Client: An arginine sits in a loop of this site, next to a tryptophan and near a nonpolar patch. The target is a TonB C-terminal domain-containing protein from an unclassified Stenotrophomonas, and the binder is a 92-residue helical minibinder.

Target sequence: MTSIGKWMLAGLIAGFSPVSMASTDLEAEYVAAIHSSVLANWIAPATLKPGSRCEVKVVQLPGGTIASATATADCEFDEAGKASIEAAVLRAQPLPYRGFESVFQRWMMLTFQVPSR

Starting binder: DELVKSLAKMLKKNLKIYKKFDPVVAGYFEEFVNKVLEEAKAGKISKADLKAFEKIDEYFEEILENPEDEEKVEELLNKIDKLMVAWMKAHA

A model of the two together, with the target as the first chain:
Amino acid sequence: MTSIGKWMLAGLIAGFSPVSMASTDLEAEYVAAIHSSVLANWIAPATLKPGSRCEVKVVQLPGGTIASATATADCEFDEAGKASIEAAVLRAQPLPYRGFESVFQRWMMLTFQVPSR
Amino acid sequence: DELVKSLAKMLKKNLKIYKKFDPVVAGYFEEFVNKVLEEAKAGKISKADLKAFEKIDEYFEEILENPEDEEKVEELLNKIDKLMVAWMKAHA
């Protein structure tokens, strides 16, 4: 025996599901800190449509220096809006890094939205 | 002279690899290479510096061993960048 249905239990051991092992608190804190830092530096033009969204691809070095910040093709902002949010990312450097070294993301996608009203 | 030639060969090879994997950050690495060679010509490269540059070369070799492993490539590029940034900051 195989004591046990060892071969049958192999599938059941998947019950220690990785979902319960996910450690996202520090990652969520990291992304939120970056997002807040960018928003604090954003001078949004009056031409932005309420509810519009813009995704920005950010490339950075360890330490939070920005190598590039580029609005993606899916960005709903006009050219002034795209330039404004890209500039906000650059002004926010160095991005939060100390205390976040273990969750550092070299390549990031950041989403910003104009309030709907 | 022999040090400068050896470093130039190694670091320019590394720059070619860097451009392949992250062309956006590669401009920062190119500035690093140029500064290292300038300091080497001036005789200002310490033994500790050489250890760091050899470690960078080792990380590039690891990248080439598994170039399609995006998570590992990102990890190794970050290790390279930490050494580069530390050296550039000390020599600013």
């Amino acid at each position: 025996m195989t004591s046990i249905g060892k071969w049958m239990l192999a599938g059941l051991i998947a019950g220690f599901s990785p979902v319960s092992m996910a450690s996202t608190d520090l990652e969520a804190e990291y992304v939120a800190a970056i997002h807040s830092s960018v928003l604090a530096n954003w001078i949004a033009p009056a031409t932005l449509k309420p509810g519009s969204r813009c995704e920005v691809k950010v490339v950075q070095l360890p330490g939070g220096t920005i190598a590039s910040a580029t609005a993606t093709a899916d960005c709903e902002f006009d050219e002034a809006g795209k330039a404004s949010i890209e500039a906000a990312v650059l002004r926010a450097q160095p991005l939060p890094y100390r205390g976040f070294e273990s969750v550092f993301q070299r390549w990031m996608m950041l989403t910003f939205q104009v309030p709907s009203r | 002279d022999e040090l400068v030639k050896s470093l130039a060969k190694m670091l320019k090879k590394n720059l070619k690899i860097y451009k392949k994997f992250d062309p956006v950050v590669a401009g920062y690495f190119e500035e690093f290479v140029n500064k290292v060679l300038e300091e080497a010509k001036a005789g200002k490269i310490s033994k500790a510096d050489l250890k760091a540059f050899e470690k960078i070369d080792e990380y590039f070799e690891e990248i080439l061993e598994n170039p399609e492993d995006e998570e590992k490539v990102e990890e190794l590029l970050n290790k390279i960048d930490k050494l580069m940034v530390a050296w550039m900051k000390a020599h600013a």

How do they meet?

Consultant: Every structure and outcome here is a computed view of the interface, not a laboratory measurement. That arginine is target Arg106. It forms salt bridges with binder Asp22 and Asp81, and also meets binder Tyr18, Glu74, Leu77 and Asn78. On the binder's second helix, Val24, Val25 and Tyr28 cover the patch formed by target Val59, Leu61 and Ala67.

Client: What happens with binder mutations Tyr18 to Lys, Val24 to Glu and Tyr28 to Phe?

Consultant: Predicted binding is stronger, making this the best design so far. Glu24 gains a salt bridge with target Lys57. Phe28 gives up a hydrogen bond to the target's Ile66 backbone but lies against Leu61, Thr65 and Ala67. Lys18 trades a hydrogen bond to target Arg106 for a like charge beside it, so the mutations may not all help.

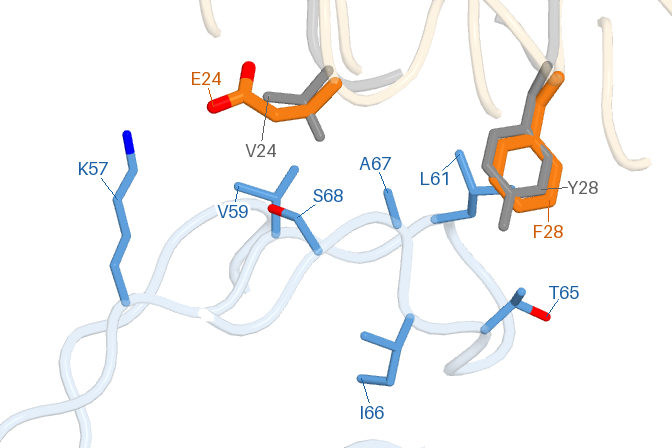
Tyr28 to Phe and Val24 to Glu near target Lys57, Leu61 and Ala67, with old side chains gray, new ones orange and target residues blue. Here and below, any dashes link polar atoms that lie close in one sampled model; the text follows the consensus of the predictions, so the two can differ.

Client: Building on that, what about Phe28 to Ile, Leu77 to Ile and Asn78 to Arg?

Consultant: The predicted effect is negative. Ile28 no longer reaches target Thr65. On the fourth helix, Ile77 only grazes target Arg106, while Arg78 leaves target Phe104 for Arg106. Thinner packing and charge repulsion could both contribute.

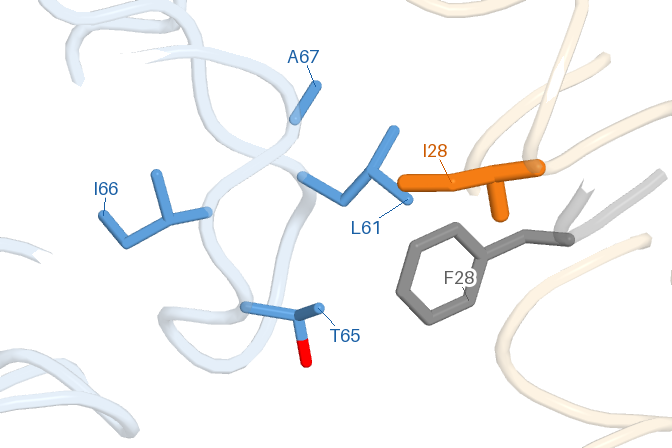
Phe28 to Ile beside target Leu61, Thr65 and Ala67.

Client: And Glu24 to Leu, Val25 to Leu and Glu74 to Pro?

Consultant: Predicted binding is much weaker. Leu25 touches more of the nonpolar patch, but the salt bridges from position 24 to target Lys57 and from 74 to target Arg106 disappear. Proline may also strain the fourth helix.

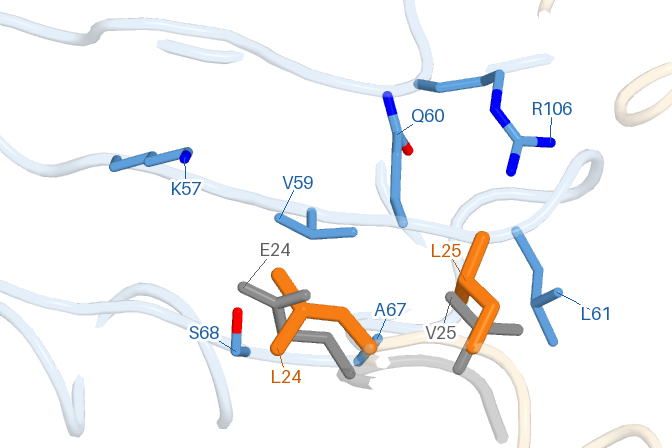
Val25 to Leu and Glu24 to Leu near target Lys57, Val59 and Leu61.

Client: How do Lys18 to Glu, Leu77 to Gln and Asp81 to Phe fare?

Consultant: They are computed to be highly unfavorable, with no reliable placement of the binder. Leu77 ordinarily rests against target Arg106 and Asp81 pairs with its charge, so losing that support is a plausible cause.

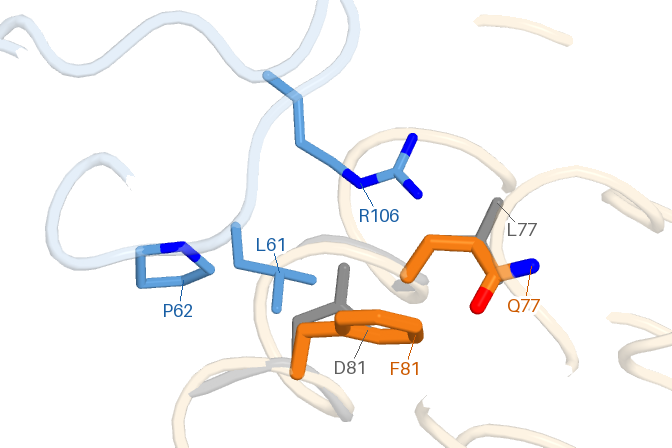
Asp81 to Phe and Leu77 to Gln, overlaid on the earlier pose near target Pro62 and Arg106.

Client: What about Glu24 to Ala, Val33 to Glu and Asn78 to Val?

Consultant: This variant is predicted to diminish binding sharply, and its pose is uncertain. Alanine cannot keep the salt bridge to target Lys57, though replacing Asn78, which touches target Phe104, or Val33, off the interface, may matter too.

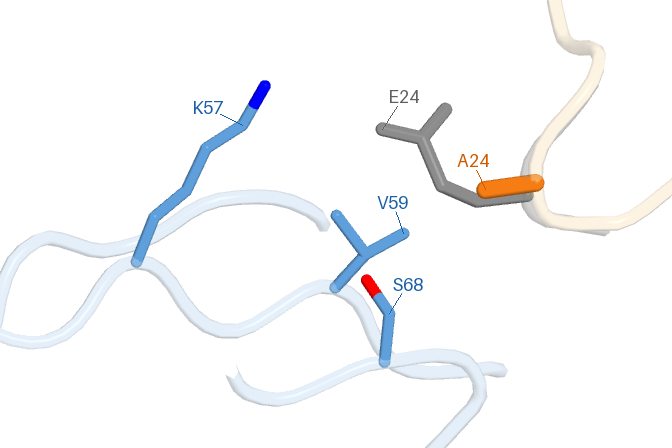
Glu24 to Ala, overlaid on the earlier pose near target Lys57, Val59 and Ser68.

Client: Suppose we take Phe28 to Trp, Glu74 to Ile and Leu77 to Phe?

Consultant: Predicted binding is weaker. Trp28 keeps the same neighbors, but Ile74 abandons the salt bridge with target Arg106 to lean on Trp107, and Phe77 hardly reaches the arginine. A looser hold there may be responsible.

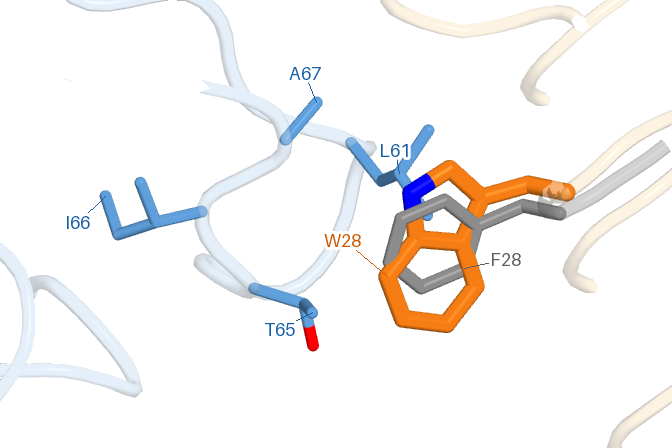
Phe28 to Trp beside target Leu61, Thr65 and Ala67.

Client: What does Ala48 to Lys do alone?

Consultant: The predicted effect is neutral, and the mutation is not kept. Neither side chain at this third-helix position makes lasting contact with the target.

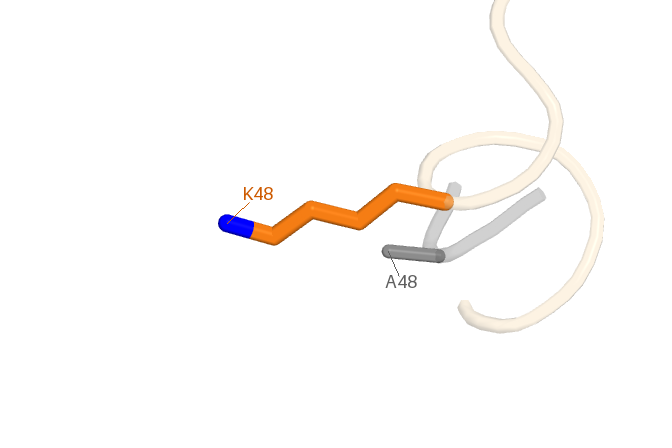
Ala48 to Lys, with no target residue close enough to show.

Client: And Val33 to Met, Pro67 to Glu and Asn78 to Leu?

Consultant: Together they are predicted to boost binding, and all carry forward. Leu78 keeps the contact with target Phe104 and also lies against Arg106, plausibly suiting the aromatic ring and the arginine's hydrocarbon stem. Binder Met33 and Glu67 stay off the interface, but their share cannot be separated out.

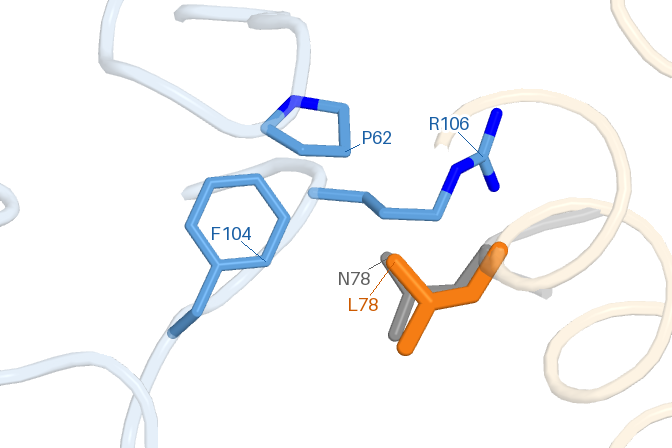
Asn78 to Leu near target Pro62, Phe104 and Arg106.

Client: From there, what about Lys19 to Arg?

Consultant: It is computed to be favorable and joins the best design so far. Neither residue at this first-helix position steadily touches the target, so the contacts don't explain the gain.

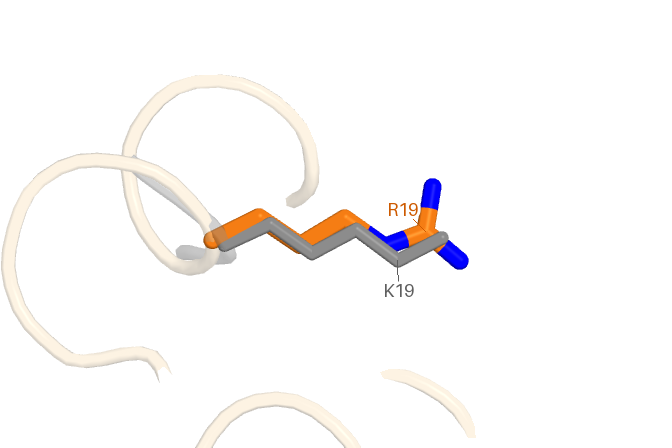
Lys19 to Arg, with no target residue near enough to draw.

Client: How about Glu24 to Ala, Glu74 to Asp and Val85 to Phe?

Consultant: The predicted effect is strongly negative. Asp74 still pairs with target Arg106, and position 85 moves from target Leu61 to Pro62, Gly63 and Tyr97. Ala24 loses the bridge to target Lys57 and only brushes the surface, a likely cost, though the bulky Phe85 could also be at fault.

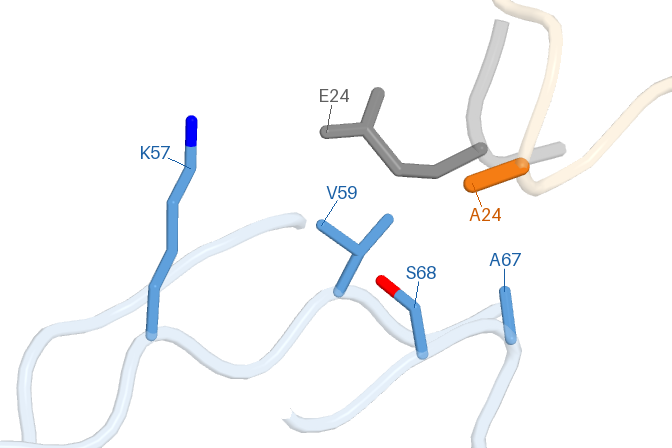
Glu24 to Ala near target Lys57, Val59 and Ser68.

Client: What comes of Asp22 to Tyr by itself?

Consultant: Predicted binding is far weaker. In this binder loop, tyrosine touches target Val59 and hydrogen-bonds to Arg106, but the salt bridge is gone, and binder Leu77 loses its contact with that arginine. Added surface apparently cannot stand in for the small, charged aspartate.

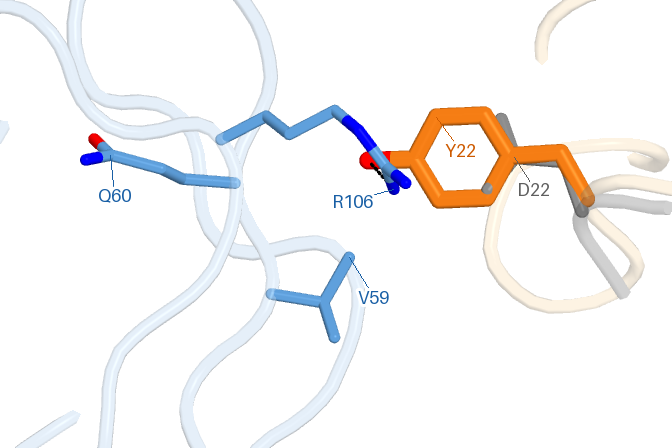
Asp22 to Tyr near target Val59 and Arg106.

Client: And Glu24 to Ser, Glu74 to Gln and Asp81 to Trp?

Consultant: That combination is computed to be very unfavorable, and no dependable pose emerges. Each mutation removes an acid paired with target Lys57 or Arg106, which probably matters, and tryptophan may also crowd target Pro62.

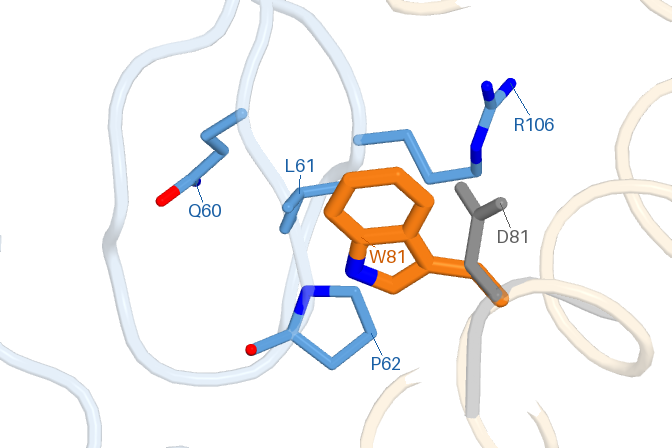
Asp81 to Trp, overlaid on the earlier pose near target Pro62 and Arg106.

Client: What about Phe28 to Leu, Glu74 to Asp and Leu78 to Ile?

Consultant: They are predicted to diminish binding greatly. Asp74 and Ile78 keep their predecessors' partners, whereas Leu28 holds target Leu61 but loses Thr65 and Ala67. That points toward the missing ring without isolating it.

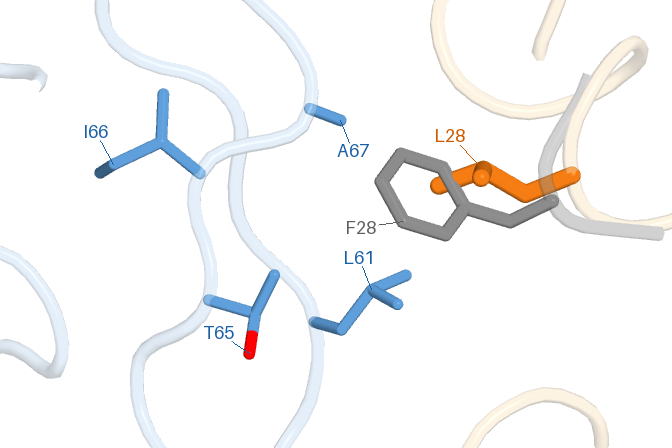
Phe28 to Leu beside target Leu61, Thr65 and Ala67.

Client: How does Phe28 to Trp do on its own?

Consultant: It has a large negative predicted effect. The binder shifts, with Trp28 leaving target Leu61 and Thr65 to lie on Val59, Ala67 and Ser68. It gains a hydrogen bond to the Ala67 backbone, but binder Glu74 loses its bridge to target Arg106. The larger ring seems a poorer fit, although it stays in place in the earlier tryptophan variant.

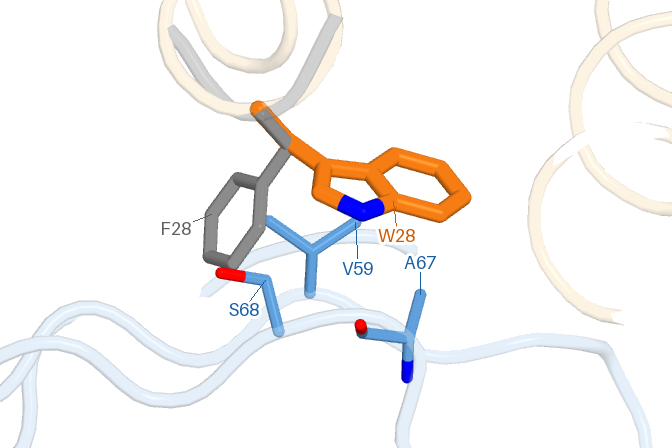
Phe28 to Trp near target Val59, Ala67 and Ser68, with the old binder overlaid on the new pose.

Client: And Phe28 to Leu, Glu71 to Asp and Asp81 to Arg?

Consultant: Much weaker binding is predicted, without a trustworthy pose. Arg81 puts a positive charge where an acid pairs with target Arg106, so repulsion may compound the loss of the Phe28 ring. Binder Glu71 has no regular target partner to lose.

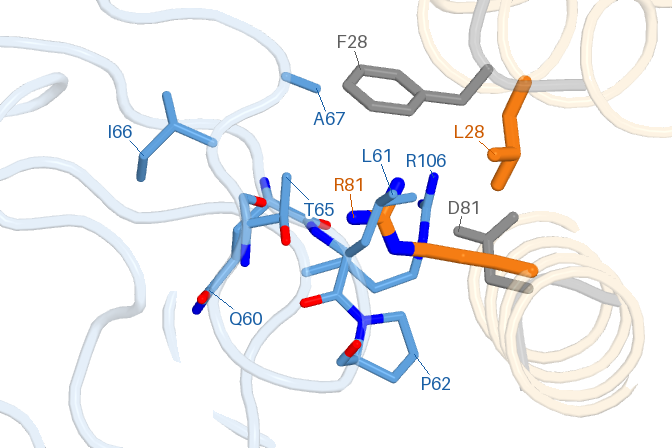
Phe28 to Leu and Asp81 to Arg, overlaid on the earlier pose near target Leu61, Pro62 and Arg106.

Client: What follows from Phe28 to Asn, Glu74 to Asn and Val85 to Met?

Consultant: This set is computed to be strongly unfavorable. Met85 stays on target Leu61, but the small, polar Asn28 loses target Thr65 and Ala67, and Asn74 lets go of target Arg106. Both nonpolar coverage and charge pairing appear to suffer.

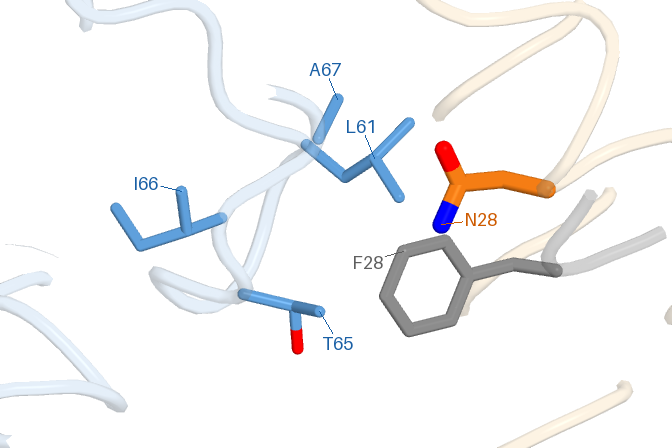
Phe28 to Asn beside target Leu61, Thr65 and Ala67.

Client: How about Glu24 to Leu, Glu71 to Phe and Lys82 to Tyr?

Consultant: These are predicted to diminish binding. Leu24 keeps target Ser68 but loses Lys57 and Val59, Tyr82 only skims target Pro62 where lysine rests against it, and Phe71 finds no stable partner. The lost salt bridge is again a suspect.

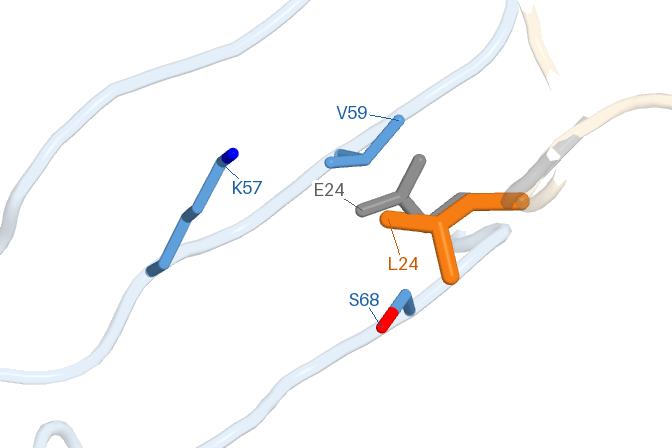
Glu24 to Leu near target Lys57, Val59 and Ser68.

Client: And Glu24 to His alone?

Consultant: Predicted binding is far weaker. A backbone hydrogen bond replaces the salt bridge to target Lys57, and His24 settles against target Trp107. The pose shifts, with binder Phe28 leaving target Leu61 and Thr65. This suggests that glutamate helps hold the whole binder in position.

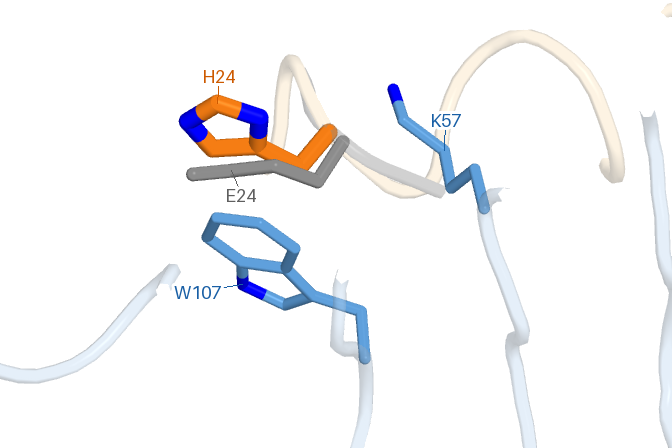
Glu24 to His near target Lys57 and Trp107, with the old binder overlaid on the new pose.

Client: Which design is best overall?

Consultant: The one combining Tyr18 to Lys, Lys19 to Arg, Val24 to Glu, Tyr28 to Phe, Val33 to Met, Pro67 to Glu and Asn78 to Leu. Its predicted binding is much stronger than the starting binder's, and its interface is modelled with confidence.

Final binder: DELVKSLAKMLKKNLKIKRKFDPEVAGFFEEFMNKVLEEAKAGKISKADLKAFEKIDEYFEEILENEEDEEKVEELLLKIDKLMVAWMKAHA

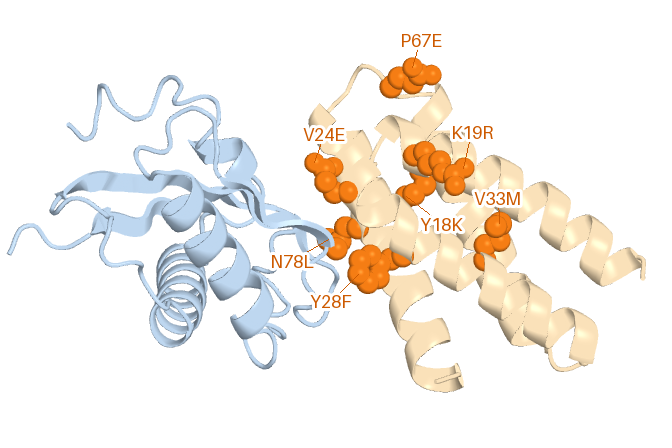
The whole final complex, with the target pale blue, the binder pale orange and side chains that differ from the start as orange spheres.

Client: So what does this target want from a binder?

Consultant: The predictions favor acids facing its positive charges: binder Glu24 for target Lys57, and binder Asp22, Glu74 and Asp81 around target Arg106. Single mutations support positions 22 and 24, while the evidence for 74 and 81 comes only from combined changes.

They also favor nonpolar side chains of fitting size. Phenylalanine at binder position 28 spans target Leu61, Thr65 and Ala67, with binder Val25 and Val85 also on Leu61. Binder Leu77 and Leu78 lie against target Arg106, the latter reaching Phe104, and binder Lys82 rests on target Pro62. Binder Arg19 is favored for reasons the contacts leave open.

The changes to avoid, by these predictions, are neutralizing or reversing those acids, swapping Phe28 for a smaller side chain or for tryptophan, and adding nonpolar contact at the price of a salt bridge.